# Fitting a minibinder to MbcA

A tyrosine on one of the target's helices sits at the centre of this site, with hydrophobic side chains on one flank and acidic ones close by. The target is MbcA, the mycobacterial cidal antitoxin of Mycobacterium tuberculosis, and the binder is a helical protein of 82 residues. All structures and binding effects here are computed rather than measured, and they may be mistaken.

Target sequence: MGVNVLASTVSGAIERLGLTYEEVGDIVDASPRSVARWTAGQVVPQRLNKQRLIELAYVADALAEVLPRDQANVWMFSPNRLLEHRKPADLVRDGEYQRVLALIDAMAEGVFV

Starting binder: SNVKNMSEEEKVEAYIQLIELALELEDPKEKERAAEMIRRILVRAVKFKDEELLEQLYEAASEFLGEDVEKAIEKGRKIQAQ

Modelled complex:
């Protein structure tokens, strides 16, 4: 994996959702220090959950289309009644990003969620 | 509202970055999950107007999906027609 692509992907997700390194780390199962090193382009760790990072980045891109940054952050980290009162961020961490994306798609079409 | 944040160019750039990451996956189960995601991206992208950007996206996606890119594009066109 190229360090520039990893750094760009992580930085993009942080930018779009106003994430902290700790929040990214919780979703992809990494320490905040590891996340910081990824954004600095220093190293690609062997145990990065690449699939979770890819899924987080896709959700971040999609959510940025429908909510301003501060509202997108609140939405990601607030329990949602349409997700059995789970946080969207917790669903992404658990590999259920498609459910989160379905809600985002509904919002993009003007459906109230 | 004031939330239209990304142009087609910005979306295609982000999608290509996701595909580039997916090419680094080694586990077959992870590869299949990424393939599903990329097929969904392609289905949504059929409505993009800029043909040059679409060609760039399709080229990147073909490195991961191979000939399945054409099936995903056709599916997207059918959904758009409904």

In the starting model, binder Tyr15, Leu18, Met37 and Ile41 surround that tyrosine, target Tyr58. The binder's helix 1 also runs past the target's N-terminus, while its helix 2 offers arginines to target Glu55 and Asp105. Every mutation is in the binder, and each variant is built on the best design so far and compared with it.

## Helix 1 and the binder's N-terminal loop

What does Gln17Asn do, shortening an amide side chain on helix 1 by one carbon? Predicted affinity rises sharply, and this becomes the best design so far. Asn17 keeps the glutamine's hydrogen bond to target Ser8 and also rests against target Val5. Elsewhere, binder Arg40 gains a hydrogen bond to target Tyr58. The shorter side chain may let the helix settle more snugly.

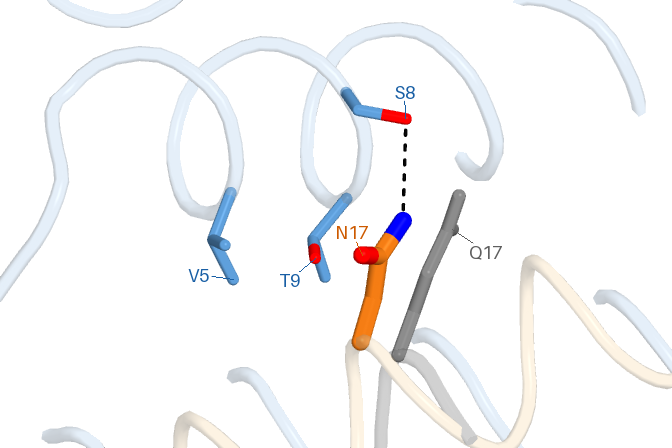
Gln17Asn, with the old side chain in gray, the new one in orange, and target Val5, Ser8 and Thr9 in blue. Only one of the repeated predictions is pictured each time, with dashes for its possible hydrogen bonds; the text goes by what most predictions agree on, which may be fewer bonds.

Does Val3Ile, which adds a carbon in the N-terminal loop, make a difference? Predicted affinity is about the same, so valine stays. Valine lies along target Glu65, Val66, Leu67 and Pro68, whereas isoleucine meets target Ala64 and Pro68, and binder Ser1 reaches target Arg69 and Asp70. The loop seems to trade one arrangement for a comparable one.

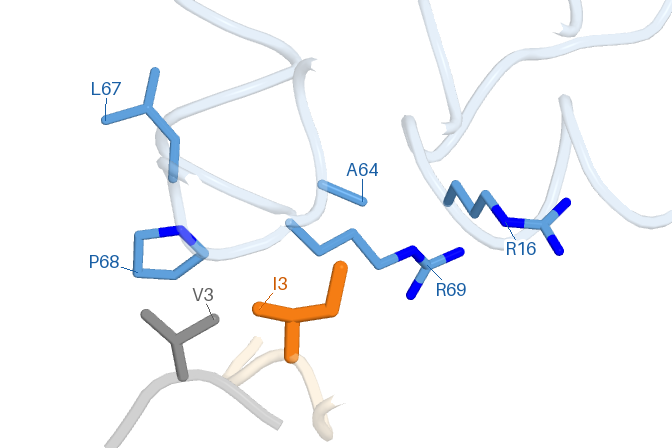
Val3Ile, with the old binder laid onto the new pose, near target Arg16, Ala64, Leu67, Pro68 and Arg69.

## The faces of helices 1 and 2

What follows from Glu20Ser on helix 1 with Arg33Lys and Arg40Lys on helix 2? Predicted affinity falls, and the variant is dropped. Ser20 still touches target Val5, but both lysines only graze the target. Arg33's salt bridge to target Glu55 and hydrogen bond to the target Gly95 backbone are gone, as are Arg40's bonds to target Tyr58 and Asp105. Lysine keeps the charge, so arginine's reach and broad hydrogen-bonding tip may be what is missing.

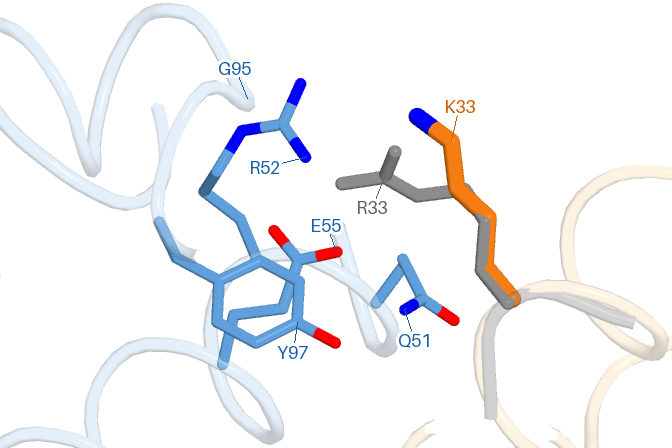
Arg33Lys beside target Gln51, Arg52, Glu55, Gly95 and Tyr97.

How does helix 1 respond to Glu13Ser, Leu18Trp and Leu21Trp? Predicted affinity falls steeply, and the binder cannot be placed reliably. Glu13 hardly meets the target, but Leu18 fits against target Ile54 and Tyr58, and Leu21 against target Met1, Val5, Thr9 and Ile54. The tryptophans may be too bulky for these spaces, though neither is tested alone.

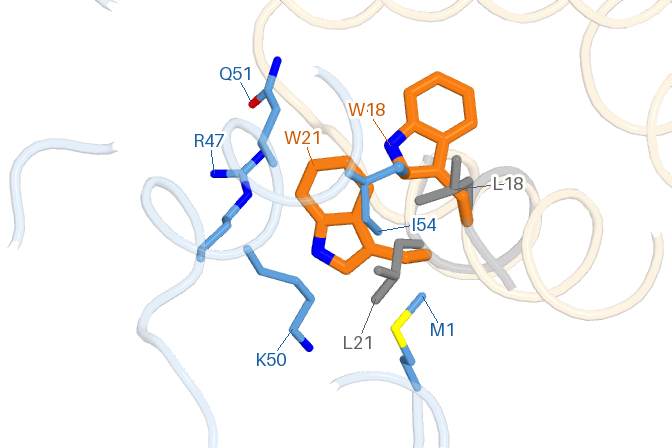
Leu21Trp and Leu18Trp, with the old binder laid onto the new pose, near target Met1, Arg47, Lys50, Gln51 and Ile54.

What if Asn17Ala leaves just a methyl group at this helix 1 position? The result is a large fall in predicted affinity. Alanine cannot supply asparagine's hydrogen bond to target Ser8, and it scarcely reaches target Val5. Because this mutation comes alone, it suggests that the position needs enough side chain to engage this partly polar surface.

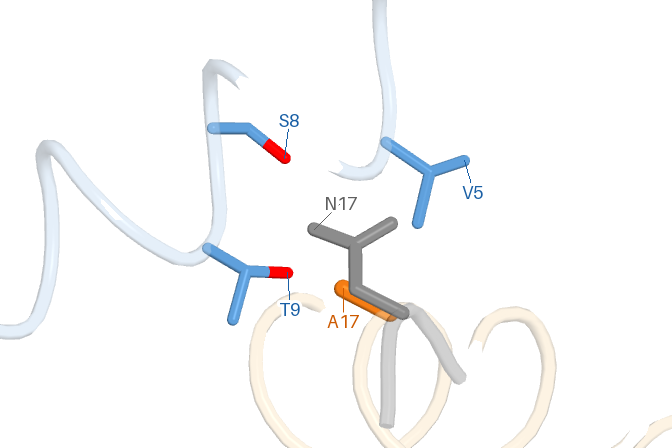
Asn17Ala opposite target Val5, Ser8 and Thr9.

Where do Glu13Gln and Asn17Gln on helix 1 lead when joined by the charge reversal Arg40Glu on helix 2? Predicted affinity holds roughly level, and none is kept. Gln13 has no lasting contact, and Gln17 bonds to target Ser8 but leaves Val5. Glu40 still leans on target Tyr58, yet faces target Asp105 with a like charge. The contacts do not explain why this costs so little, although new packing by binder Asn2, Met6 and Leu18 might compensate.

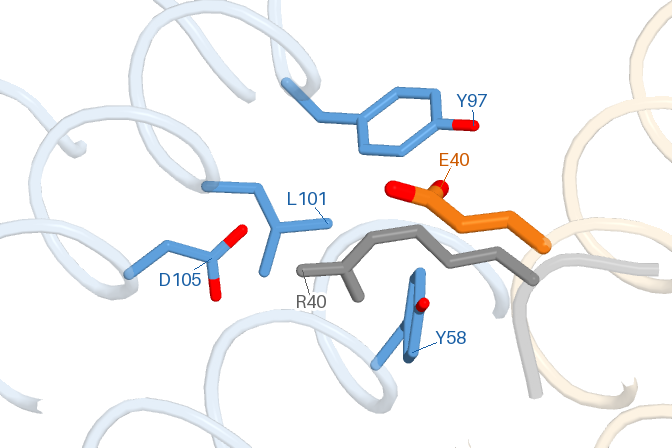
Arg40Glu among target Tyr58, Tyr97, Leu101 and Asp105.

What comes of Tyr15Trp on helix 1 with Arg40Trp and Arg44Asn on helix 2? Predicted affinity falls a long way. Tyr15 and Arg40 sit against target Tyr58, but all the replacements merely brush it, and both arginines' salt bridges to target Asp105 disappear. Poorer packing and lost charge pairing may share the blame.

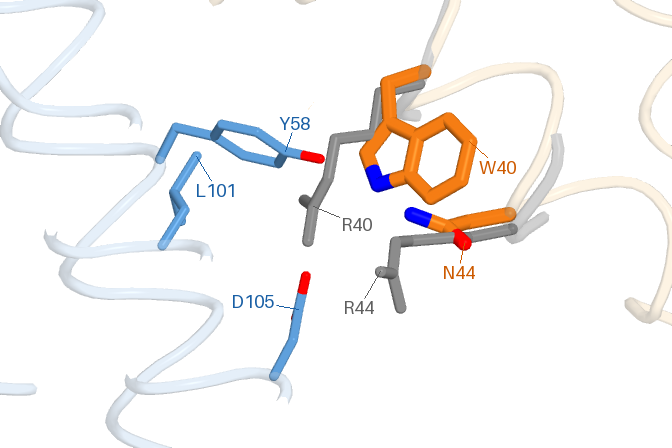
Arg40Trp and Arg44Asn with target Tyr58, Leu101 and Asp105.

How does the binder fare with Leu21Lys on helix 1, plus Arg33Lys and Val46Arg on helix 2? Predicted affinity falls sharply, and the modelled placement becomes uncertain. Val46 has no regular partner on the target. Lysine, however, puts a charge where Leu21 nestles against target Val5 and Ile54, and the arginine that pairs with target Glu55 is replaced again. Either change could be costly.

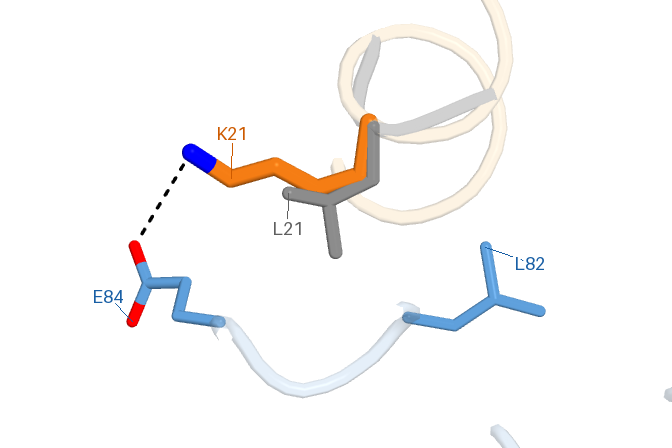
Leu21Lys, with the old binder laid onto the new pose, near target Leu82 and Glu84.

## Helix 2 and the helices behind the interface

What happens with Met37Ile on helix 2, accompanied by Ile73Val and Gln80Leu on helix 4? Predicted affinity rises, and all three enter the best design so far. Ile37 keeps methionine's contacts with target Ile54 and Tyr58 and adds target Glu55 and Tyr97. Binder Lys11 and Tyr15 now engage target Asp61, while binder Asn17 loses its bond to target Ser8. The branched side chain may fit better, but the helix 4 mutations, though out of contact, could contribute through the fold.

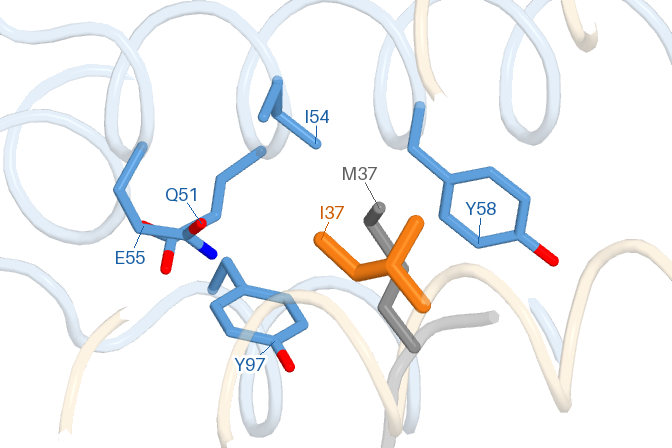
Met37Ile against target Gln51, Ile54, Glu55, Tyr58 and Tyr97.

Do the charge swaps Glu52Lys and Glu63Lys on helix 3 and Lys78Glu on helix 4 matter? Predicted affinity hardly moves, and they are left behind. None of these positions holds a contact with the target before or after, which probably explains the indifference.

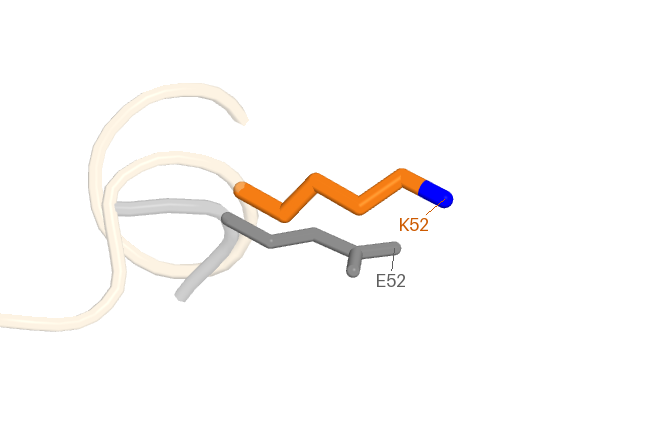
Glu52Lys, with no target residue close enough to be drawn.

## Along helix 1, from target Ser8 to the acidic patch

What does a ring do on helix 1, in Asn17His? Predicted affinity is essentially unchanged, so asparagine remains. Histidine preserves the contact with target Val5 and restores a hydrogen bond to target Ser8, while binder Leu18 slips off target Tyr58. Another compact polar side chain can apparently do asparagine's job.

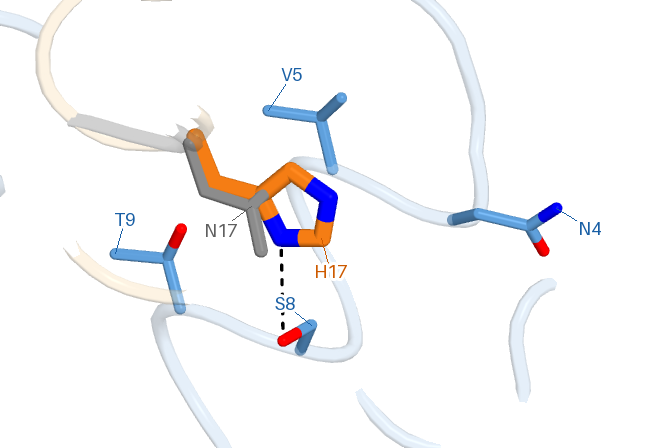
Asn17His next to target Asn4, Val5, Ser8 and Thr9.

What is the effect of Lys11Leu and Leu23Glu on helix 1 with Arg44Gln on helix 2? Predicted affinity falls heavily, with no trustworthy model of the complex. In the best design so far, Lys11 and Arg44 both form salt bridges with target Asp61 and Glu65, so removing their charges plausibly leaves that acidic patch unpaired. Leu23 makes no stable target contact, but glutamate there might disturb the fold.

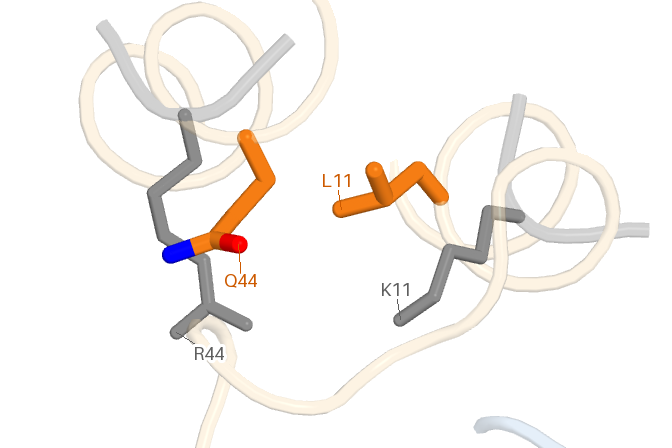
Arg44Gln and Lys11Leu, with the old binder laid onto the new pose and no target residue near enough to draw.

How about Ala14Trp, a small-to-large change on helix 1? Predicted affinity stays about where it is, and alanine is retained. Alanine only skims target Arg16, whereas tryptophan spreads over target Thr9, Gly12, Arg16, Ala57 and Asp61 and hydrogen-bonds to the target backbone at Ser8 and Thr9. Binder Leu18 loses target Tyr58, which may offset the gain. A larger modelled footprint need not mean tighter predicted binding.

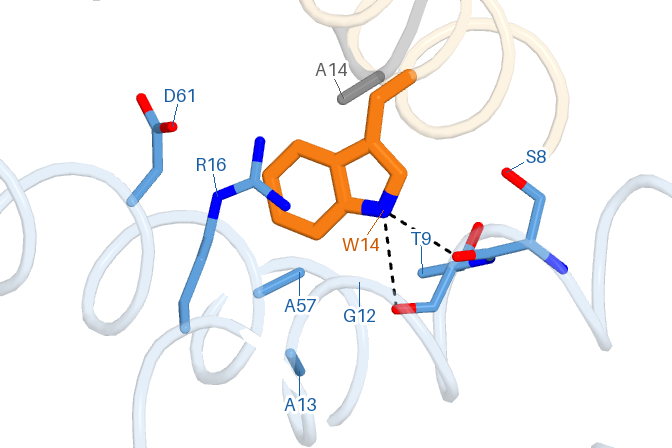
Ala14Trp among target Ser8, Thr9, Gly12, Ala13, Arg16, Ala57 and Asp61.

What does Tyr15Arg bring, with its extra positive charge on helix 1? Predicted affinity falls. Tyrosine lies against target Asp61 and hydrogen-bonds to it. Arginine forms salt bridges with target Asp61 and Glu65, but binder Lys11 loses its own bridges to the same residues. The arginine seems to displace an existing partner while giving up the ring's packing.

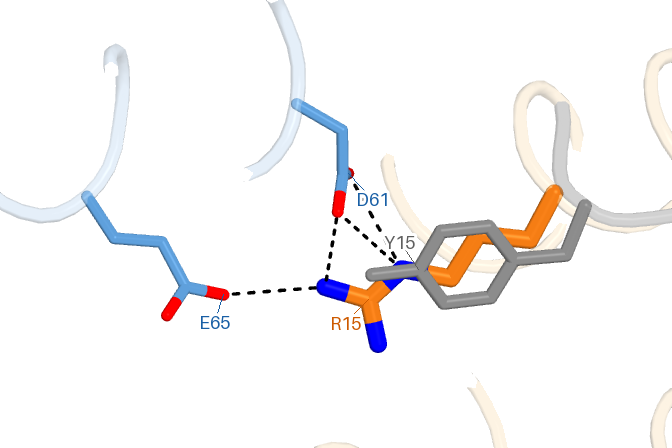
Tyr15Arg facing target Asp61 and Glu65.

## Around target Glu55, Tyr58 and Asp61

What if Asn17Ile and Leu18Trp on helix 1 and Arg33Tyr on helix 2 make the interface more hydrophobic? Predicted affinity falls steeply, and no dependable binding position emerges. The mutations replace the polar group beside target Val5, the leucine on target Ala57 and Tyr58, and the charge paired with target Glu55. Crowding and lost polar contacts are both plausible causes.

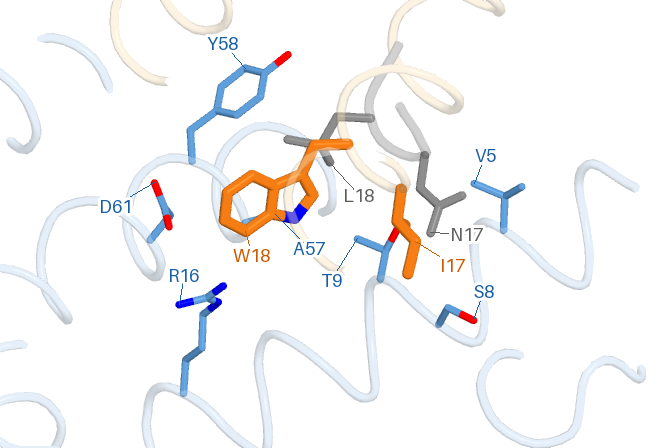
Leu18Trp and Asn17Ile with target Val5, Ser8, Thr9, Arg16, Ala57, Tyr58 and Asp61.

How do Lys11Asp on helix 1 and Arg33Asn and Arg40Tyr on helix 2 play out? They bring a large fall in predicted affinity. Asp11 finds a salt bridge with target Arg16, but sets a negative charge beside target Asp61, a former partner of the lysine. Asn33 hardly reaches target Glu55, and Tyr40 touches target Tyr58 without arginine's bridge to target Asp105. Together they probably match this acidic surface poorly.

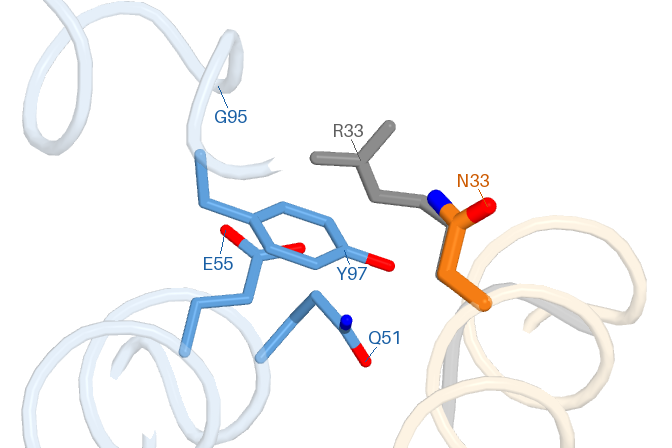
Arg33Asn near target Gln51, Glu55, Gly95 and Tyr97.

What results from Ala14Ser and Ile16Leu on helix 1 with Val69Ala on helix 4? Predicted affinity rises slightly, making this the best design so far. Ser14 gives target Asp61 a hydrogen bond that alanine cannot, although binder Lys11 and Tyr15 lose their bonds to that residue. Binder Met6 gains contacts with target Asp61 and Glu65. Binder positions 16 and 69 stay clear of the target, so serine is the most visible explanation, but it is not isolated.

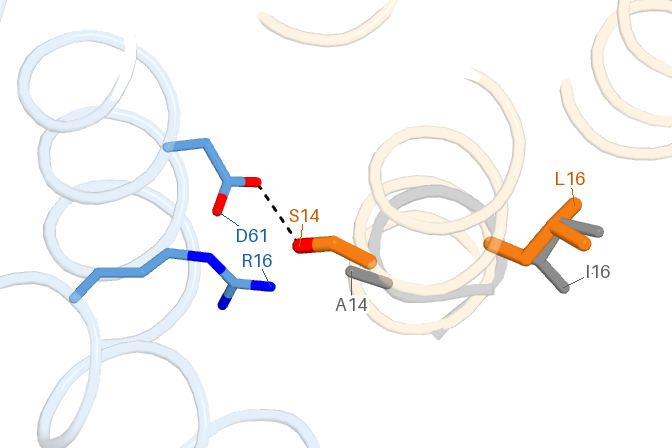
Ala14Ser and Ile16Leu with target Arg16 and Asp61.

What do Ser14Leu and Asn17Gln on helix 1 do alongside Ile37Met on helix 2? Predicted affinity falls sharply, and the variant is set aside. Leu14 touches target Asp61 without serine's hydrogen bond, and Gln17 bonds to target Thr9 instead of Ser8. Met37 keeps isoleucine's partners and adds target Ile54, while binder Met6 loses its hold on target Asp61 and its bond to Glu65. The larger helix 1 side chains may together shift how the binder sits.

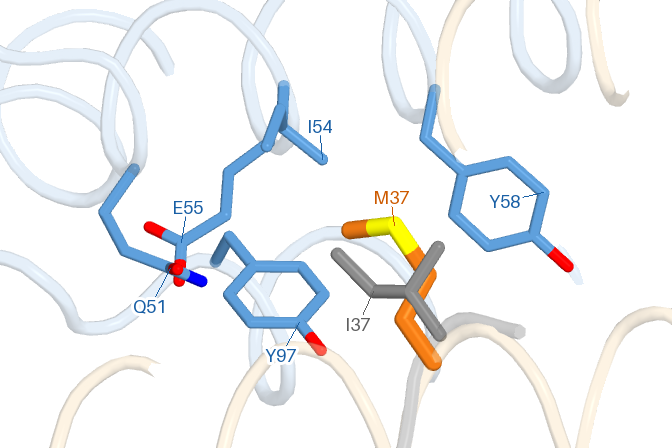
Ile37Met beside target Gln51, Ile54, Glu55, Tyr58 and Tyr97.

## The whole interface

The best design overall carries Ala14Ser, Ile16Leu, Gln17Asn, Met37Ile, Val69Ala, Ile73Val and Gln80Leu. Its predicted affinity is far above that of the starting binder, and its interface is modelled with confidence.

Final binder: SNVKNMSEEEKVESYLNLIELALELEDPKEKERAAEIIRRILVRAVKFKDEELLEQLYEAASEFLGEDAEKAVEKGRKILAQ

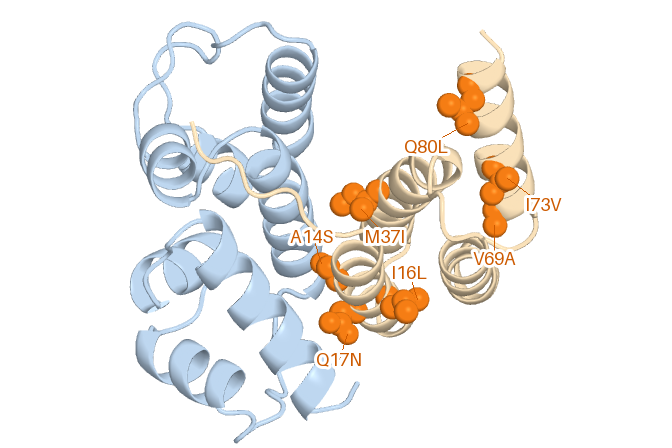
The final complex, with the target in pale blue, the binder in pale orange, and side chains that differ from the start as orange spheres.

The predictions favor a hydrophobic centre of moderate bulk. Binder Tyr15, Leu18, Ile37 and Ile41 gather around target Tyr58, and binder Leu21 fits against target Val5 and Ile54. Beside them, binder position 17 gives the clearest single-mutation evidence: a compact polar side chain, asparagine or histidine, suits target Val5 and Ser8. Serine at binder position 14 may add a little through target Asp61.

Around that centre, the predictions favor positive charges facing the target's acids: binder Lys11 toward target Glu65, binder Arg33 toward target Glu55, and binder Arg40 and Arg44 toward target Asp105. Predicted affinity falls in every variant that replaces Lys11, Arg33 or Arg44, though these always change in company. The case for Arg40 is weaker, since one variant tolerates glutamate there.

The models argue against alanine at binder position 17 and arginine at 15 and, less directly, against tryptophan at 18 or 21 and lysine at 21. Extra bulk at binder positions 3 or 14 and charge swaps away from the interface bring no predicted gain.